Interviewer: The target is anaerobic nitrite reductase HBII from Pentapetalae.

Target sequence: MSTLEGRGFTEEQEALVVKSWSAMKPNAGELGLKFFLKIFEIAPSAQKLFSFLKDSNVPLERNPKLKSHAMSVFLMTCESAVQLRKAGKVTVRESSLKKLGASHFKHGVADEHFEVTKFALLETIKEAVPETWSPEMKNAWGEAYDKLVAAIKLEMKPSS

Starting minibinder: PEELYSEYIDLFEKYPEFMIEIAFEGPIDEEEMEKIVKFVKEMDKKGIKDFDVDDFEKWLKENQ

Predicted structure:
Amino acid sequence: MSTLEGRGFTEEQEALVVKSWSAMKPNAGELGLKFFLKIFEIAPSAQKLFSFLKDSNVPLERNPKLKSHAMSVFLMTCESAVQLRKAGKVTVRESSLKKLGASHFKHGVADEHFEVTKFALLETIKEAVPETWSPEMKNAWGEAYDKLVAAIKLEMKPSS
Amino acid sequence: PEELYSEYIDLFEKYPEFMIEIAFEGPIDEEEMEKIVKFVKEMDKKGIKDFDVDDFEKWLKENQ
Repeated sequence: MSTLEGRGFTEEQEALVVKSWSAMKPNAGELGLKFFLKIFEIAPSAQKLFSFLKDSNVPLERNPKLKSHAMSVFLMTCESAVQLRKAGKVTVRESSLKKLGASHFKHGVADEHFEVTKFALLETIKEAVPETWSPEMKNAWGEAYDKLVAAIKLEMKPSS
Repeated sequence: PEELYSEYIDLFEKYPEFMIEIAFEGPIDEEEMEKIVKFVKEMDKKGIKDFDVDDFEKWLKENQ
């Protein structure tokens, strides 16, 4: 029997996200780096958004500032998605969403950047847990990410 | 940095809301991760569980 009929988020969708994140979390450092490298492969111009990369002669895959930042973003993104699934809503404080939204607005982040990031995230997860990856897991992560992005977009505006 | 990264990752398990908020602050290098880990260890030692980003920022000023 499918629990997906006539429902939005289900306990099965929550379990898919929670269990896969639990398996990936110990490797968040390497997965975070892979995540950002995929973003840059798809959209090389995105590197311009990260000032700490501008003067580096070190290859991206060996840049310690990229690795630490990428790990932190990957952890934040994935844990926010897990908390969203558990709570049924975005759980990040309004003040934090306003800061993040304002930063994205200031840097000129557009819809295509969020779509590149979504693709890179899903590919990273697919490669990290290939034996459990499924269309259902892809949808569960993708929907959580879309809700997080919607919350960020609501706060993308200039400071008054 | 592998031990630091492991400690940082473990904090997402123990204090997910605080860690999500901290990560929203922007680029986190290893030096900043060390400060975050140290702060949380001090809060644990004191038995303080309801700390937030504002508490961390105050702690940073006091522990220059």

Designer: None of these binders has been made or tested; the structures and binding effects are all computed.

Interviewer: The first trial is E13M. In the binder's first helix, E13 forms a salt bridge with the target's K25. Is the change deleterious to binding?

Designer: Yes, it is predicted to be, so the starting design remains the template. Methionine rests against K25 but cannot pair with its charge, which probably explains the loss.

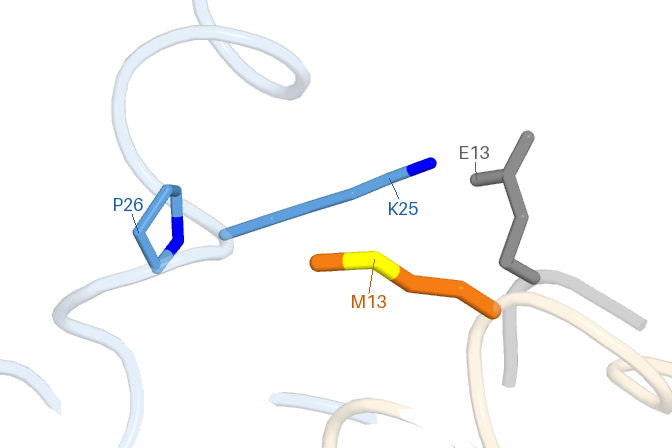
E13M near the target's K25 and P26, with the old side chain gray, the new one orange and target residues blue. Dashes in these pictures mark polar contacts in a single prediction; a bond that most other predictions lack is treated as absent in the text.

Interviewer: Loop residue P27 lies against the target's F52 and H69. Tell me whether P27F affects binding.

Designer: It seems to: predicted binding improves, and this becomes the template. Phenylalanine keeps those partners and reaches the target's K65, while the binder's I28 gains a backbone hydrogen bond to H69. The larger ring likely fills this aromatic patch better.

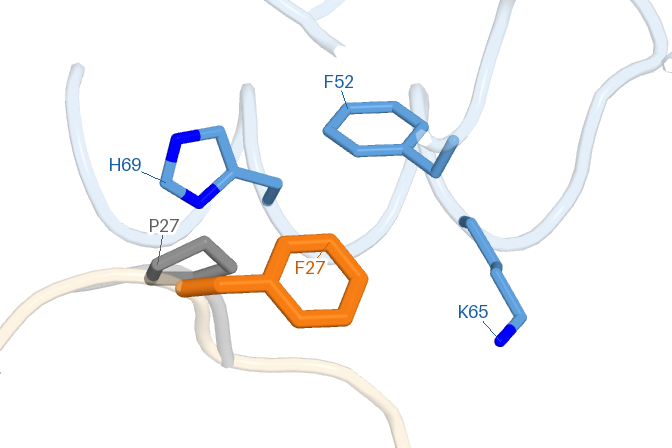
P27F with the target's F52, K65 and H69.

Interviewer: Y8, in the first helix, hydrogen-bonds to the target's S72 and packs against it and L75. Does Y8K weaken the interaction?

Designer: Yes, in the model, so we keep tyrosine. Lysine hydrogen-bonds to the target's S68 and S72 and touches M71, but leaves L75. The binder's F27 also loses F52 and K65. Extra hydrogen bonds apparently cannot replace the ring's packing.

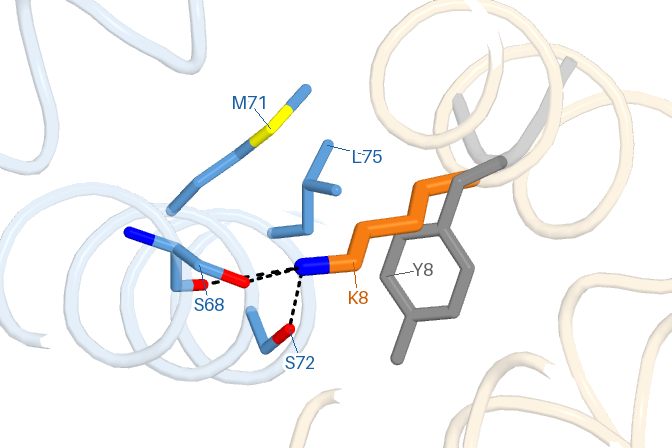
Y8K with the target's S68, M71, S72 and L75.

Interviewer: The template's F27 touches the target's F52, K65 and H69. Is F27S deleterious?

Designer: Yes, by prediction, and phenylalanine stays. Serine only grazes F52 and H69, and the binder's I28 loses its backbone bond to H69. This patch seems to reward a large, nonpolar side chain.

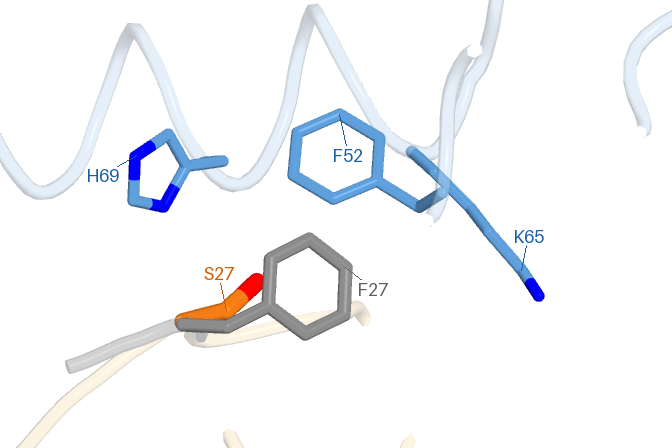
F27S with the target's F52, K65 and H69.

Interviewer: In the second helix, I20 sits against the target's E79 and S80. Tell me whether I20A affects binding.

Designer: It seems to: predicted binding weakens greatly, so isoleucine stays. The binder cannot be placed reliably, leaving no new contacts to describe. Perhaps isoleucine's bulk helps seat this helix.

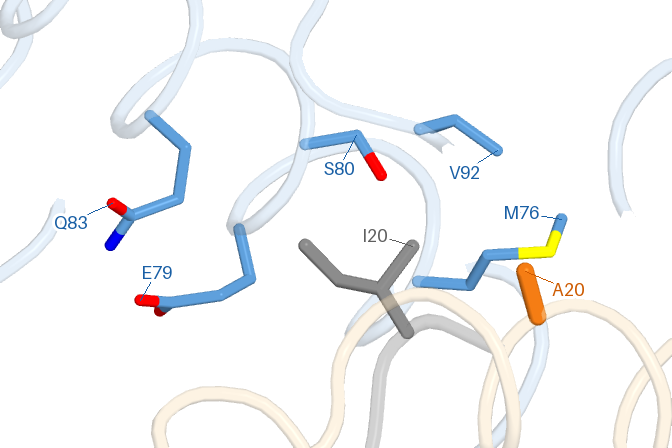
I20A with the target's M76, E79, S80, Q83 and V92.

Interviewer: Next door, E21 packs against the target's R93 and S96, with a salt bridge to R93 and a hydrogen bond to its backbone. Does E21D weaken the interaction?

Designer: No, the modelled interaction tightens, and D21 joins the template. Aspartate keeps the backbone bond and packing at R93 but loses the salt bridge and S96. The binder's E25 gains a hydrogen bond to S96 and packs against it and K99, while I28 loses its backbone bonds. The shorter acid may let the helix settle better, though the contacts are mixed.

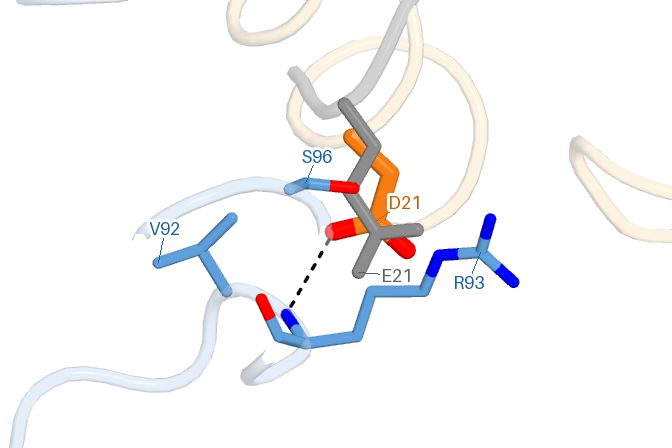
E21D with the target's V92, R93 and S96.

Interviewer: F24, on the same helix, nestles among the target's M76, V92, S96, L97 and L100. Is F24M deleterious?

Designer: No, it is predicted to be advantageous, and we carry it forward. Methionine touches the same residues, and the binder's I28 regains its backbone bonds to the target's S68 and H69. A flexible chain may fit this largely hydrophobic pocket more easily than a rigid ring.

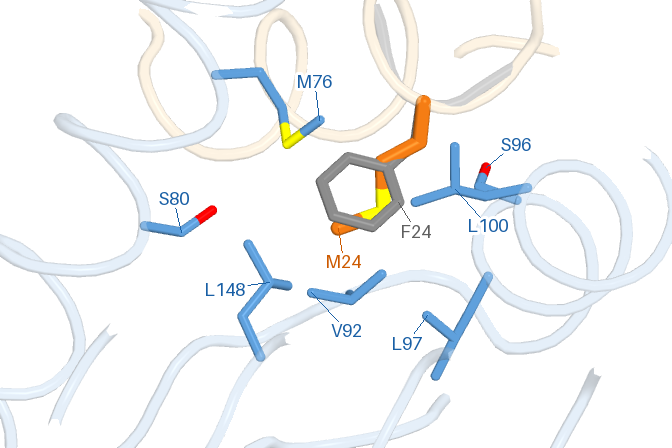
F24M with the target's M76, S80, V92, S96, L97, L100 and L148.

Interviewer: P16, early in the second helix, touches the target's E79. Tell me whether P16L affects binding.

Designer: It seems to: computed binding falls sharply, so proline stays. Leucine finds no stable partner and the binder shifts, with its Y5 leaving the target's K67 and its Y8 leaving S72 and L75. Proline may set the backbone shape that aligns the helices.

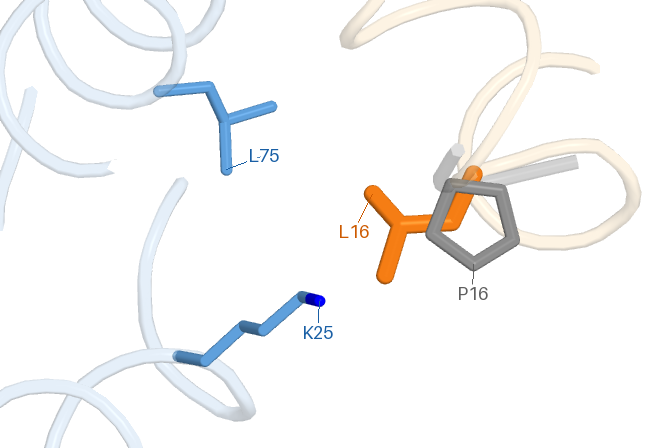
P16L, with the old binder laid onto the new pose and the target's K25 and L75 drawn.

Interviewer: The template's Y8 now packs against the target's M71, S72 and L75 and hydrogen-bonds to S72. Does Y8E weaken the interaction?

Designer: Yes, the predicted loss is large, and we discard the change. Glutamate keeps those contacts, but the binder's M24 loses L97, and F27 loses F52 and K65. As with lysine, a charge probably suits the surface around M71 and L75 less well than a ring.

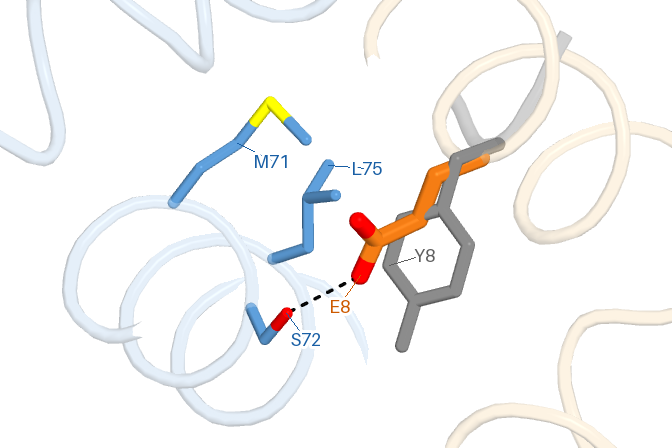
Y8E with the target's M71, S72 and L75.

Interviewer: A turn along that helix, F12 covers the target's L75, M76 and E79. Is F12I deleterious?

Designer: Yes, strongly so in the prediction, and F12 stays. Isoleucine keeps L75 and E79 but misses M76, and the binder's Y8 loses S72. Being hydrophobic seems insufficient here without the ring's reach.

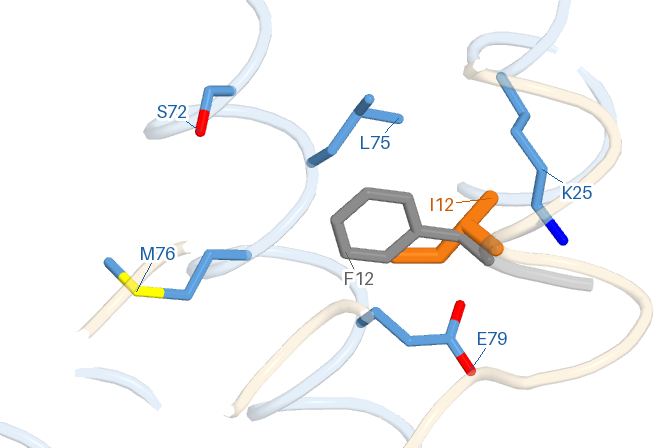
F12I with the target's K25, S72, L75, M76 and E79.

Interviewer: Loop residue I28 touches the target's S72, and its backbone hydrogen-bonds to S68 and H69. Tell me whether I28V affects binding.

Designer: It doesn't appear to in the model, so the template stands. Valine preserves these contacts, presumably because backbone bonds depend little on one methyl group.

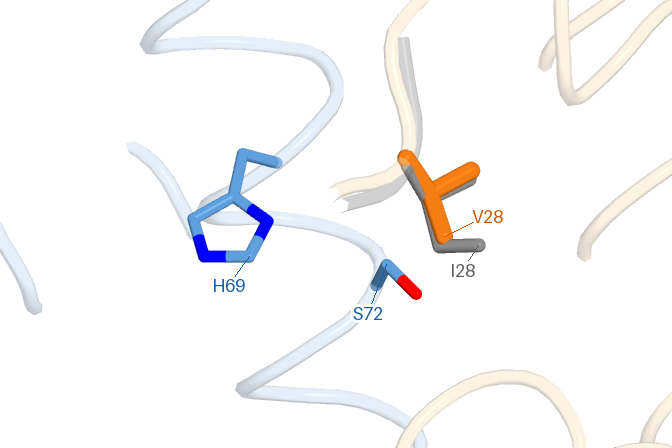
I28V with the target's H69 and S72.

Interviewer: Back at E13 and its salt bridge to the target's K25, does E13D weaken the interaction?

Designer: No, the predicted interaction is essentially unaffected, and E13 stays. Aspartate keeps the bridge and packs against K25. Taken with the methionine result, this suggests charge matters more than length.

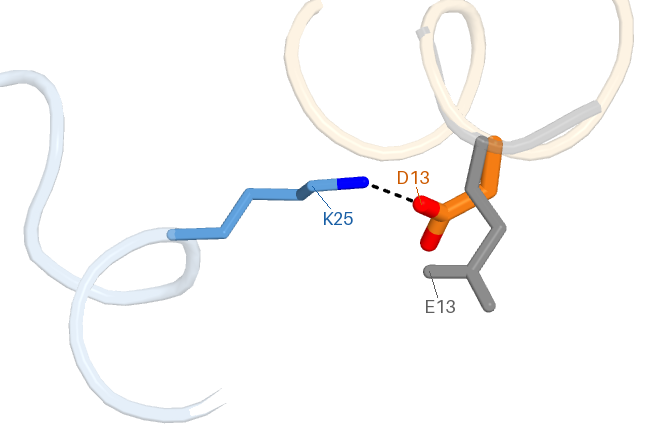
E13D with the target's K25.

Interviewer: D50, in a binder loop, has no lasting contact with the target. Is D50N deleterious?

Designer: No, it is predicted to be neutral, and we keep D50. Asparagine also stays clear of the target, which likely explains why losing the charge matters little.

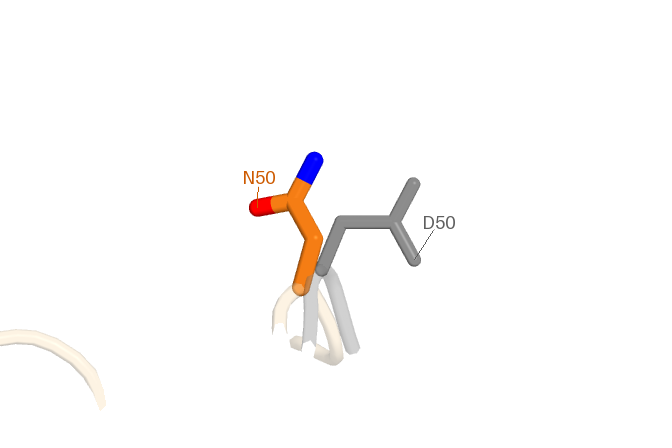
D50N, with no target residue close enough to draw.

Interviewer: Return to P16, against the target's E79. Tell me whether P16S affects binding.

Designer: It seems to: modelled binding weakens, and proline stays. Serine keeps E79 and adds a hydrogen bond to Q83, but the binder's M24 loses S96 and L97. With both replacements disturbing contacts elsewhere, proline's contribution is plausibly structural.

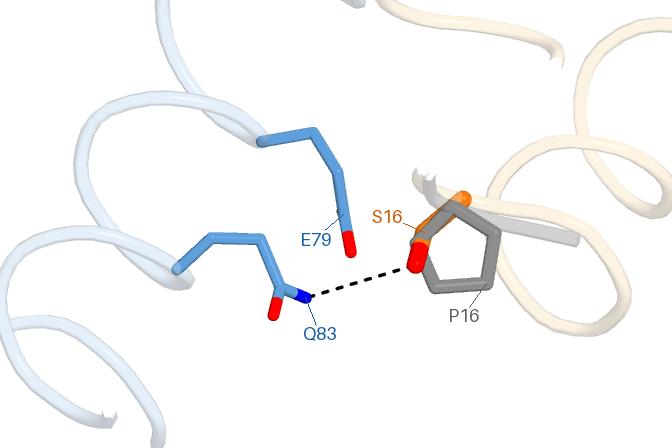
P16S with the target's E79 and Q83.

Interviewer: Loop residue D29 forms a salt bridge with the target's K65. Does D29T weaken the interaction?

Designer: No, the computed interaction is about the same, so D29 remains. Threonine gives up the bridge and just brushes the target's S68. That charge pair apparently adds little.

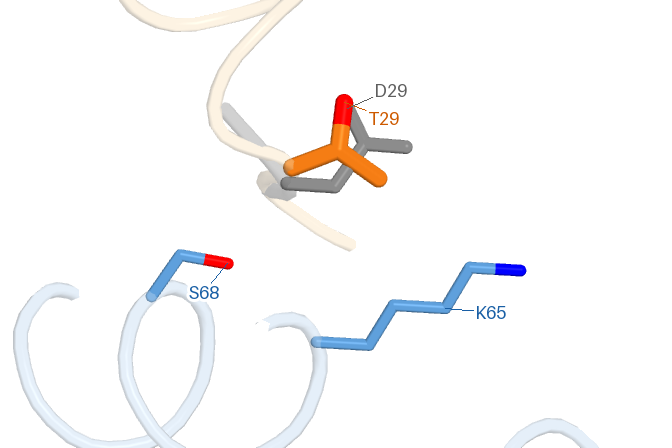
D29T with the target's K65 and S68.

Interviewer: E25, in the second helix, packs against the target's S96 and K99, hydrogen-bonding to the serine and forming a salt bridge with the lysine. Is E25H deleterious?

Designer: No, the prediction is neutral, and E25 stays. Histidine retains the hydrogen bond and packing, though both its bridge to K99 and that of the binder's E57 disappear. New contacts from the binder's I20 to V92 and D21 to S96 may compensate.

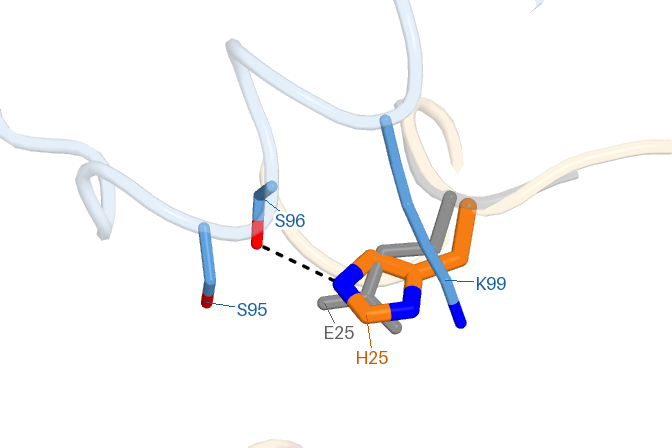
E25H with the target's S95, S96 and K99.

Interviewer: Which design comes out best overall?

Designer: The one carrying P27F, E21D and F24M. It is predicted to bind far better than the start, with a confidently modelled interface.

Final sequence: PEELYSEYIDLFEKYPEFMIDIAMEGFIDEEEMEKIVKFVKEMDKKGIKDFDVDDFEKWLKENQ

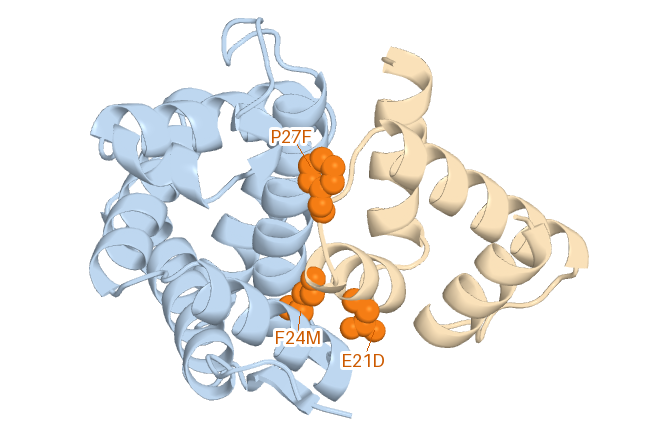
The final complex, with the target pale blue, the binder pale orange and side chains that differ from the start as orange spheres.

Interviewer: What does this target want from a binder?

Designer: The predictions favor well-fitted packing. That means aromatic rings at binder positions 8 and 12 over the target's M71, S72, L75 and M76, and another at 27 against F52, K65 and H69. They favor isoleucine at 20 beside E79, flexible methionine at 24 in the pocket around V92, L97 and L100, and proline at 16.

Among polar contacts, they favor an acid at binder position 13 facing K25 and the shorter aspartate at 21 by R93. Positions 25, 28, 29 and 50 tolerate the substitutions tried, so not every salt bridge needs preserving. They argue against a charge at 8, smaller side chains at 12, 20 or 27, and replacing P16, even when a new hydrogen bond results.